Q: The target is a phosphohydrolase from Nocardia, possibly just one domain of it, and the binder is a 72-residue minibinder.

Target sequence: MAAGWLHDIGYAPVLVRTGFHPIDGAVFLESIGASKRLCALVANHSCACIEARNRELSIDWKDEQTPLRDALWWADLTTTADGKTTTLDDRLADIYRRYGADHVVGRSVRESEPIIREVVRRTEDRLSFK

Starting design: GSLRRKLEFVREFFEDEEDLREFLIAFLIILAPEGAEEILEMLRDISSFSELVEAFEEIAERYFGRFFKKPQ

How does the starting design sit?

A: All structures and binding effects here are computed, and none has been measured. The binder's second helix lies across the target's L38, L72, A75 and T79. Its first helix meets target W74 and T78, its third reaches target F28 and I32, and its fourth touches target D82.

Q: What does I30T/A36N do?

A: This design is expected to be a weaker binder than the start. In the second helix, threonine keeps target H45 but loses L72; in the third, asparagine gives up target F28. The pose also shifts. Both mutations trade nonpolar contact for polarity, so either could be responsible.

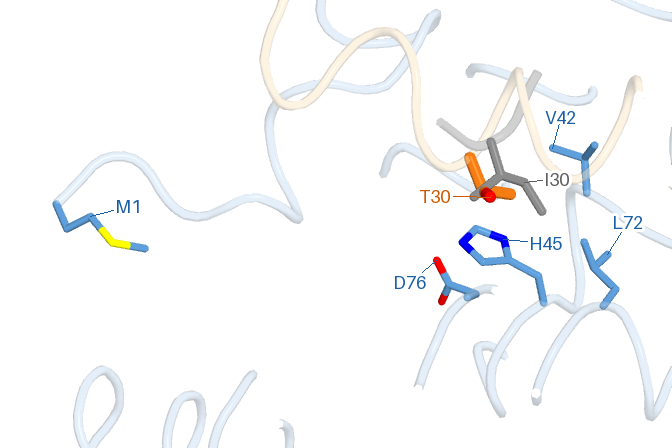
I30T near target H45 and L72, with the old side chain gray, the new one orange and target residues blue. Here and below, any dashes link polar atoms that lie close in one sampled model; the discussion ignores those that don't recur across predictions.

Q: And I29F, in the second helix?

A: It is predicted to be harmful. Isoleucine touches only target L29, while phenylalanine adds G25, F28 and V42. Binder E37 loses target I32, however, so the ring may crowd the neighboring helix.

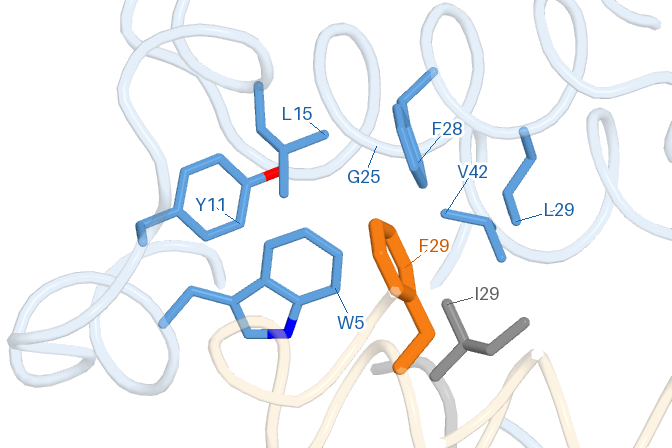
I29F with target G25, F28, L29 and V42.

Q: How does L40Y fare, in the third helix?

A: The design is expected to be a stronger binder and becomes the parent sequence. Tyrosine keeps leucine's contacts with target I32 and L38 and extends to L29 and A34. Its broad ring probably covers this nonpolar patch more fully.

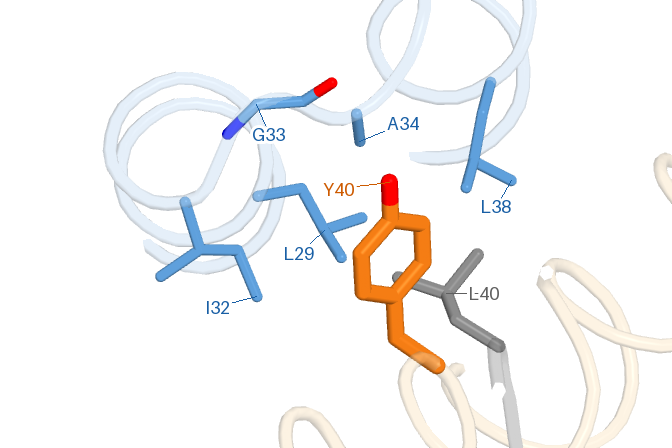
L40Y with target L29, I32, A34 and L38.

Q: What about E22I/P33W?

A: The pair is predicted to be harmful. Isoleucine, in the second helix, loses glutamate's hydrogen bond to target S35. In the following loop, proline rests against target I9 and H21; tryptophan spreads over L15, H21, D24, G25 and F28 and hydrogen-bonds to the L15 backbone. The pose shifts, and the two effects cannot be separated.

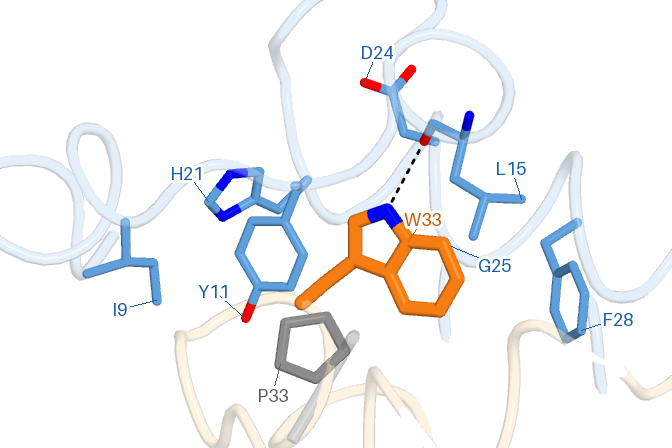
P33W with target L15, H21, D24 and F28.

Q: What happens with Y40Q?

A: A much weaker binder is expected. Of the four target residues under the tyrosine, glutamine keeps only A34. With leucine and tyrosine as comparisons, this suggests the position needs a large hydrophobic surface that an amide cannot supply.

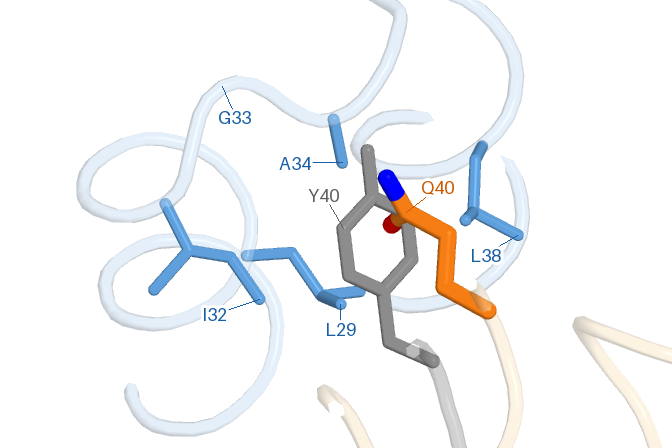
Y40Q with target L29, I32, A34 and L38.

Q: And L31K, at the end of the second helix?

A: It is predicted to be harmless, with no clear gain, so the parent sequence stays. Lysine keeps leucine's contact with target T79, adding a salt bridge to D76 and hydrogen bonds to the backbones of both. Repulsion from nearby target R91 may offset these.

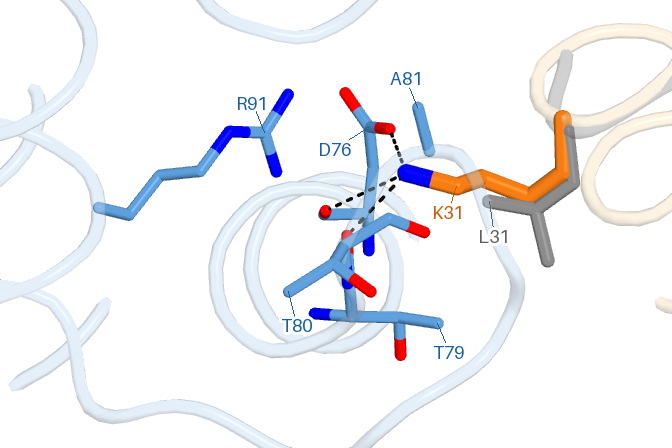
L31K with target D76, T79 and R91.

Q: What comes of K6R/F14A?

A: Predicted binding is about unchanged. In the first helix, arginine still lies against target W74 and hydrogen-bonds to T78, though lysine's bond to that residue's backbone goes. In the next loop, alanine nearly loses phenylalanine's contact with target L68, but binder F13 picks it up, perhaps compensating.

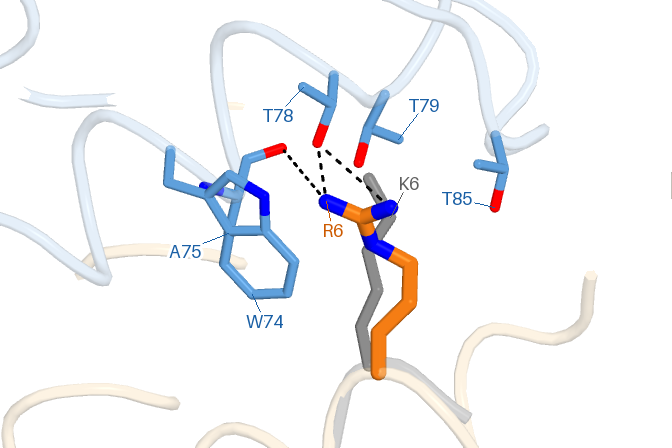
K6R with target W74 and T78.

Q: How about E22K?

A: This mutation is predicted to be harmful. The hydrogen bond to target S35 disappears, and lysine sits against target R37, another positive side chain. Isoleucine also lost that bond, so an acidic hydrogen-bond acceptor seems to suit this spot.

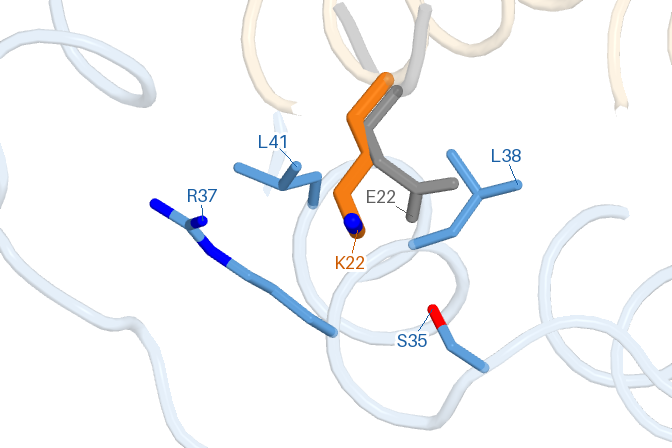
E22K with target S35 and R37.

Q: What does I29A change?

A: Little: it is predicted to be harmless. Alanine lets go of target L29 and only grazes H21. This position apparently tolerates less bulk more readily than it does a phenylalanine.

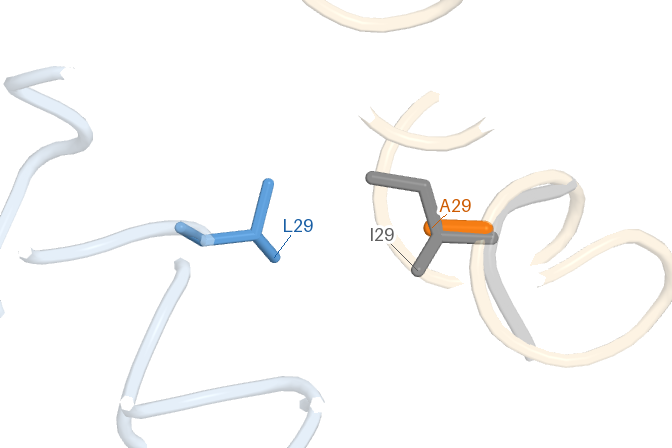
I29A with target L29.

Q: And F23Q, in the second helix?

A: The design is expected to be a far weaker binder. Phenylalanine covers target A71, L72 and A75, whereas glutamine touches L68 and L72 and leaves both alanines. Their small side chains probably form a nonpolar floor that suits a hydrophobic ring.

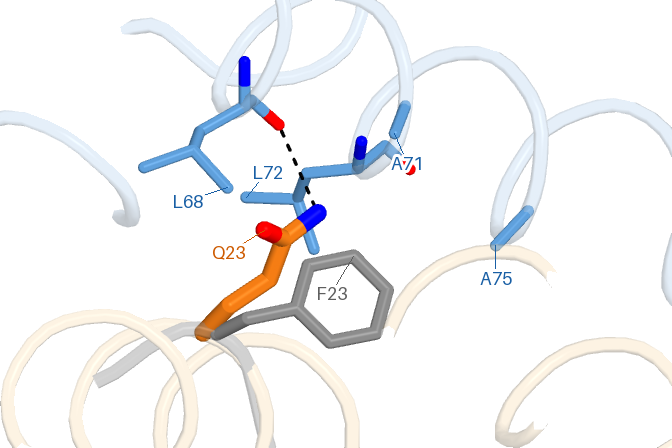
F23Q with target L68, A71, L72 and A75.

Q: What about F14L/L31K/E37L together?

A: The combination is predicted to be helpful and becomes the parent sequence. L14 keeps target L68, and K31 again bonds to target D76 and T79. In the third helix, leucine replaces a charged side chain against target F28, plausibly a better match for that ring. L31K alone made no clear difference, but no single mutation can be credited.

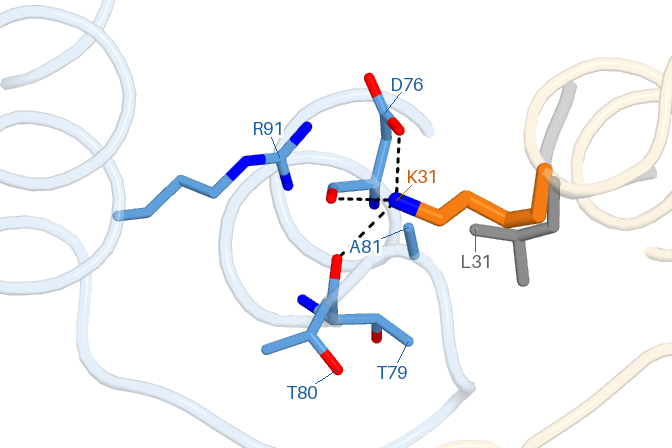
L31K with target D76, T79 and R91.

Q: How does A26F fare, midway along the second helix?

A: It is predicted to be very harmful. Alanine touches target L72, and phenylalanine adds L41, V42 and H45. Yet the flanking binder residues F23 and F27 lose target A71 and D76, respectively, suggesting that the ring wedges the helix away from the surface.

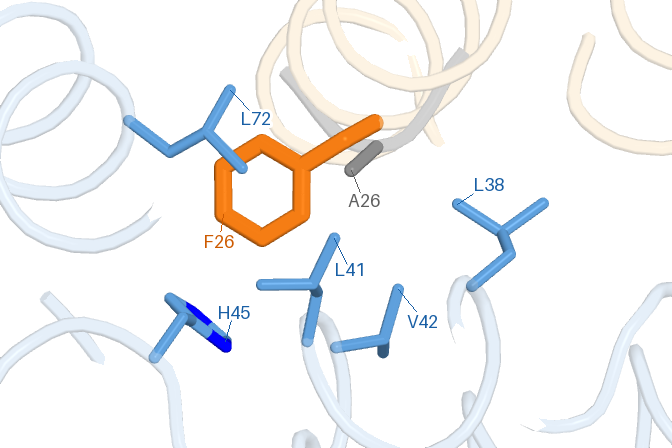
A26F with target L41, V42, H45 and L72.

Q: And F23Y/I29F?

A: The expected result is a much weaker binder. Tyrosine keeps target L68, A71 and L72 but loses A75, perhaps because its hydroxyl fits poorly there. F29 again reaches target F28 and V42, while binder L37 and Y40 lose target F28 and L29. I29F was already unfavorable alone, so tyrosine's share is uncertain.

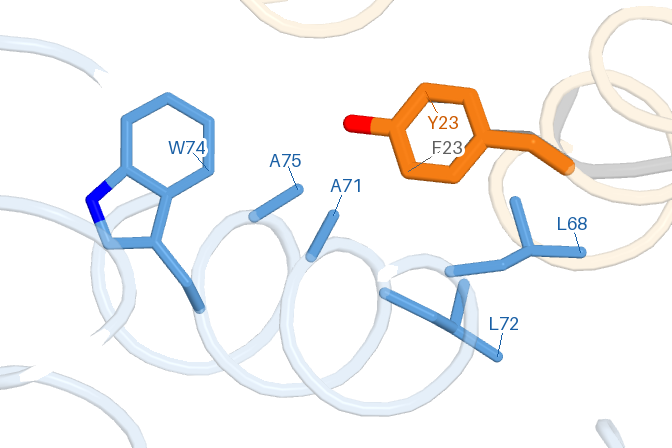
F23Y with target L68, A71, L72 and A75.

Q: What does D19E do, early in the second helix?

A: It is predicted to be harmless. Glutamate preserves aspartate's salt bridge to target R37 and its contact with L68, so either length of acid seems to serve.

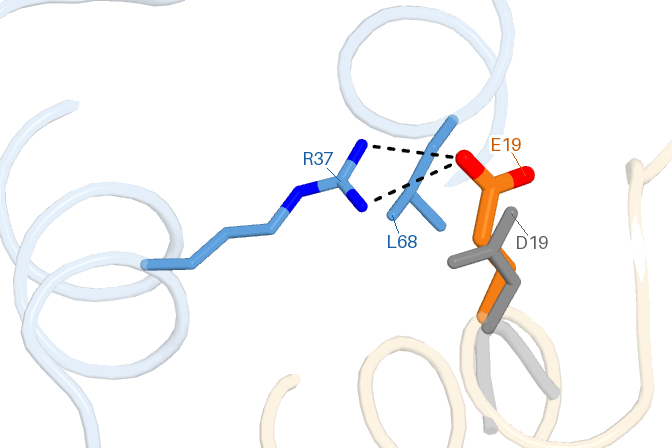
D19E with target R37 and L68.

Q: What about G65Y, in the loop after the fourth helix?

A: The design is expected to be neither a stronger nor a weaker binder. Glycine only brushes target D82, and tyrosine finds no lasting partner, so its bulk probably goes unused.

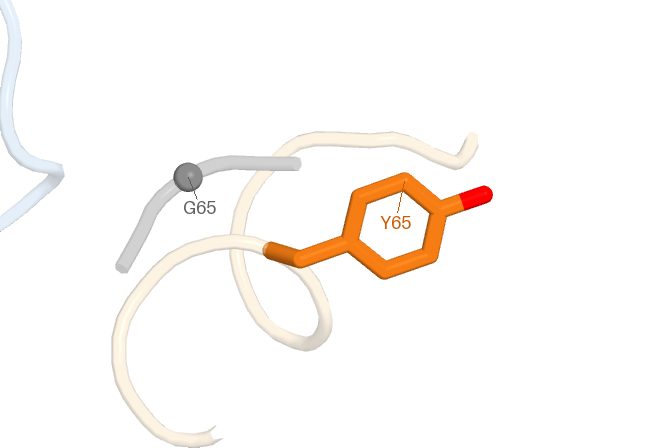
G65Y, with the old binder laid onto the new pose and no target residue close enough to draw.

Q: And P33V?

A: The mutation is predicted to be strongly harmful. Proline rests on target H21, whereas valine merely grazes target L6. Binder E34 also loses target Y11, and the first helix sheds contacts. Proline may hold this loop in shape, though the contacts do not fully explain so large a drop.

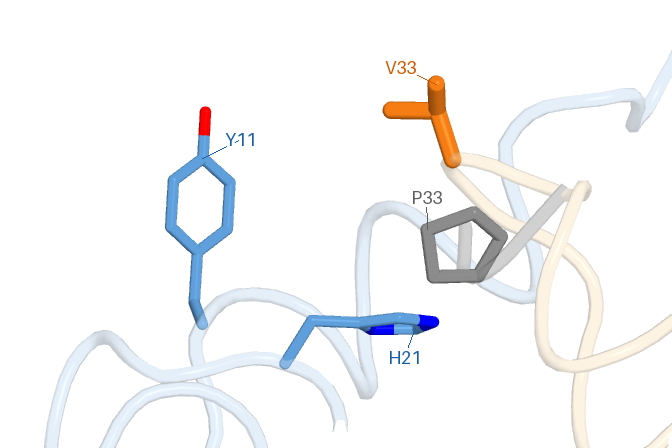
P33V with target Y11 and H21.

Q: How does F9Q/A32K turn out?

A: This design is expected to be a stronger binder, and it takes over as the parent sequence. In the first helix, glutamine largely gives up phenylalanine's packing against target W74 and L127. In the loop after the second helix, alanine has no stable contact, while lysine hydrogen-bonds to the backbone of target A81. That bond may help, but neither mutation appears alone.

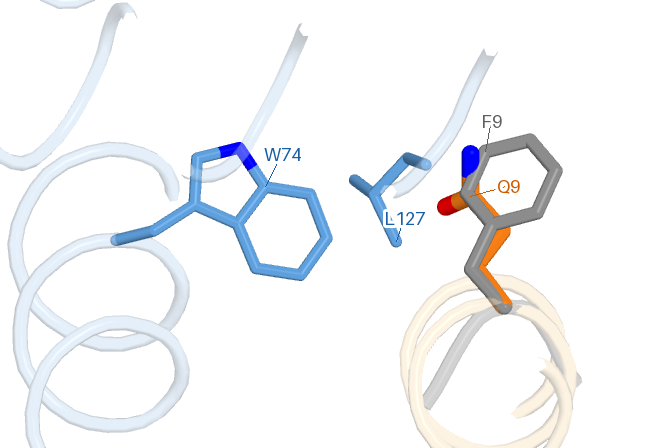
F9Q with target W74 and L127.

Q: What about E12Q, in the first helix?

A: It is predicted to be harmless, without improving on the parent sequence. Glutamate has no consistent partner, and glutamine touches target K130, a peripheral contact that seems to add little.

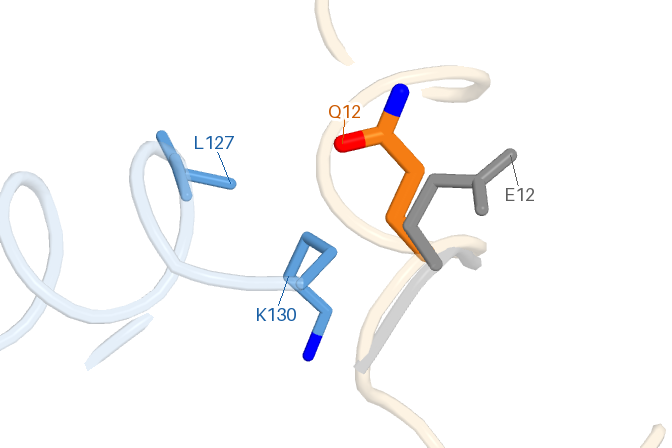
E12Q with target L127 and K130.

Q: And I25F/A36I?

A: A weaker binder is expected. In the second helix, phenylalanine touches just target L38, as isoleucine does. At binder position 36, isoleucine adds target G25 and L29 to alanine's contact with F28, while binder F27 loses target D76. Crowding is plausible, though either mutation could cause it.

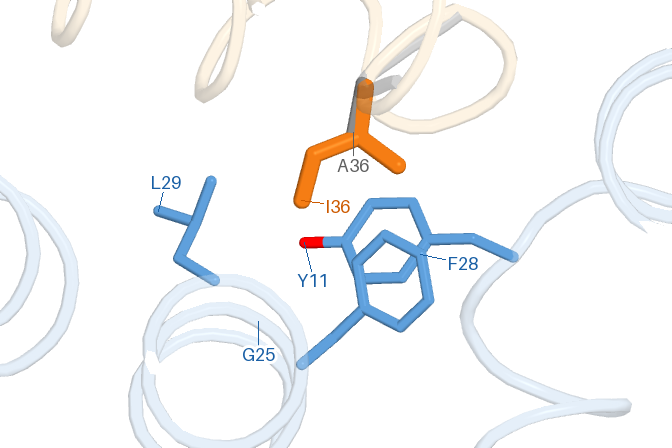
A36I with target G25, F28 and L29.

Q: Which design is best overall?

A: The one carrying F9Q/F14L/L31K/A32K/E37L/L40Y. It is expected to be a much stronger binder than the start, and its interface is predicted with confidence.

Final sequence: GSLRRKLEQVREFLEDEEDLREFLIAFLIIKKPEGALEIYEMLRDISSFSELVEAFEEIAERYFGRFFKKPQ

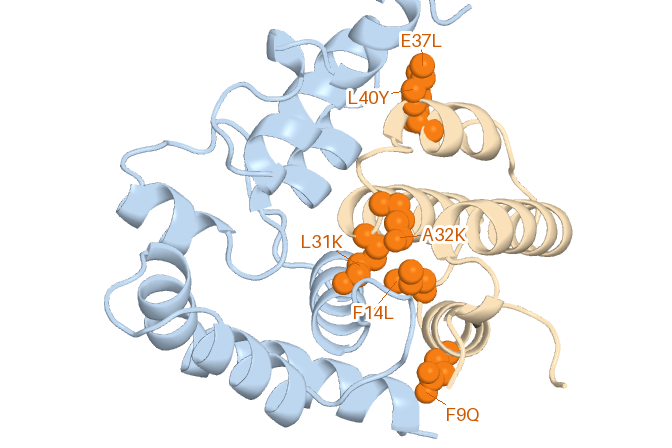
The final complex, with the target pale blue, the binder pale orange and side chains that differ from the start as orange spheres.

Q: What does this target want from a binder?

A: The predictions favor a closely fitted hydrophobic center: binder F23 over target A71, L72 and A75, a small A26 beside it, and a broad aromatic Y40 across target L29, I32, A34 and L38. Binder F27 and I30 extend that surface, and P33 is preferred in the loop.

Around the center, they favor an acid at binder position 22 and accept either acid at 19, facing target R37. Binder K6 hydrogen-bonds to target T78. Lysines at binder positions 31 and 32 reach the target's backbone, and leucine at 37 meets target F28, although their benefit is predicted only in combinations.

The predictions disfavor glutamine at binder positions 23 and 40, lysine at 22, valine at 33, and phenylalanine at 26 or 29, where added contacts come with losses nearby.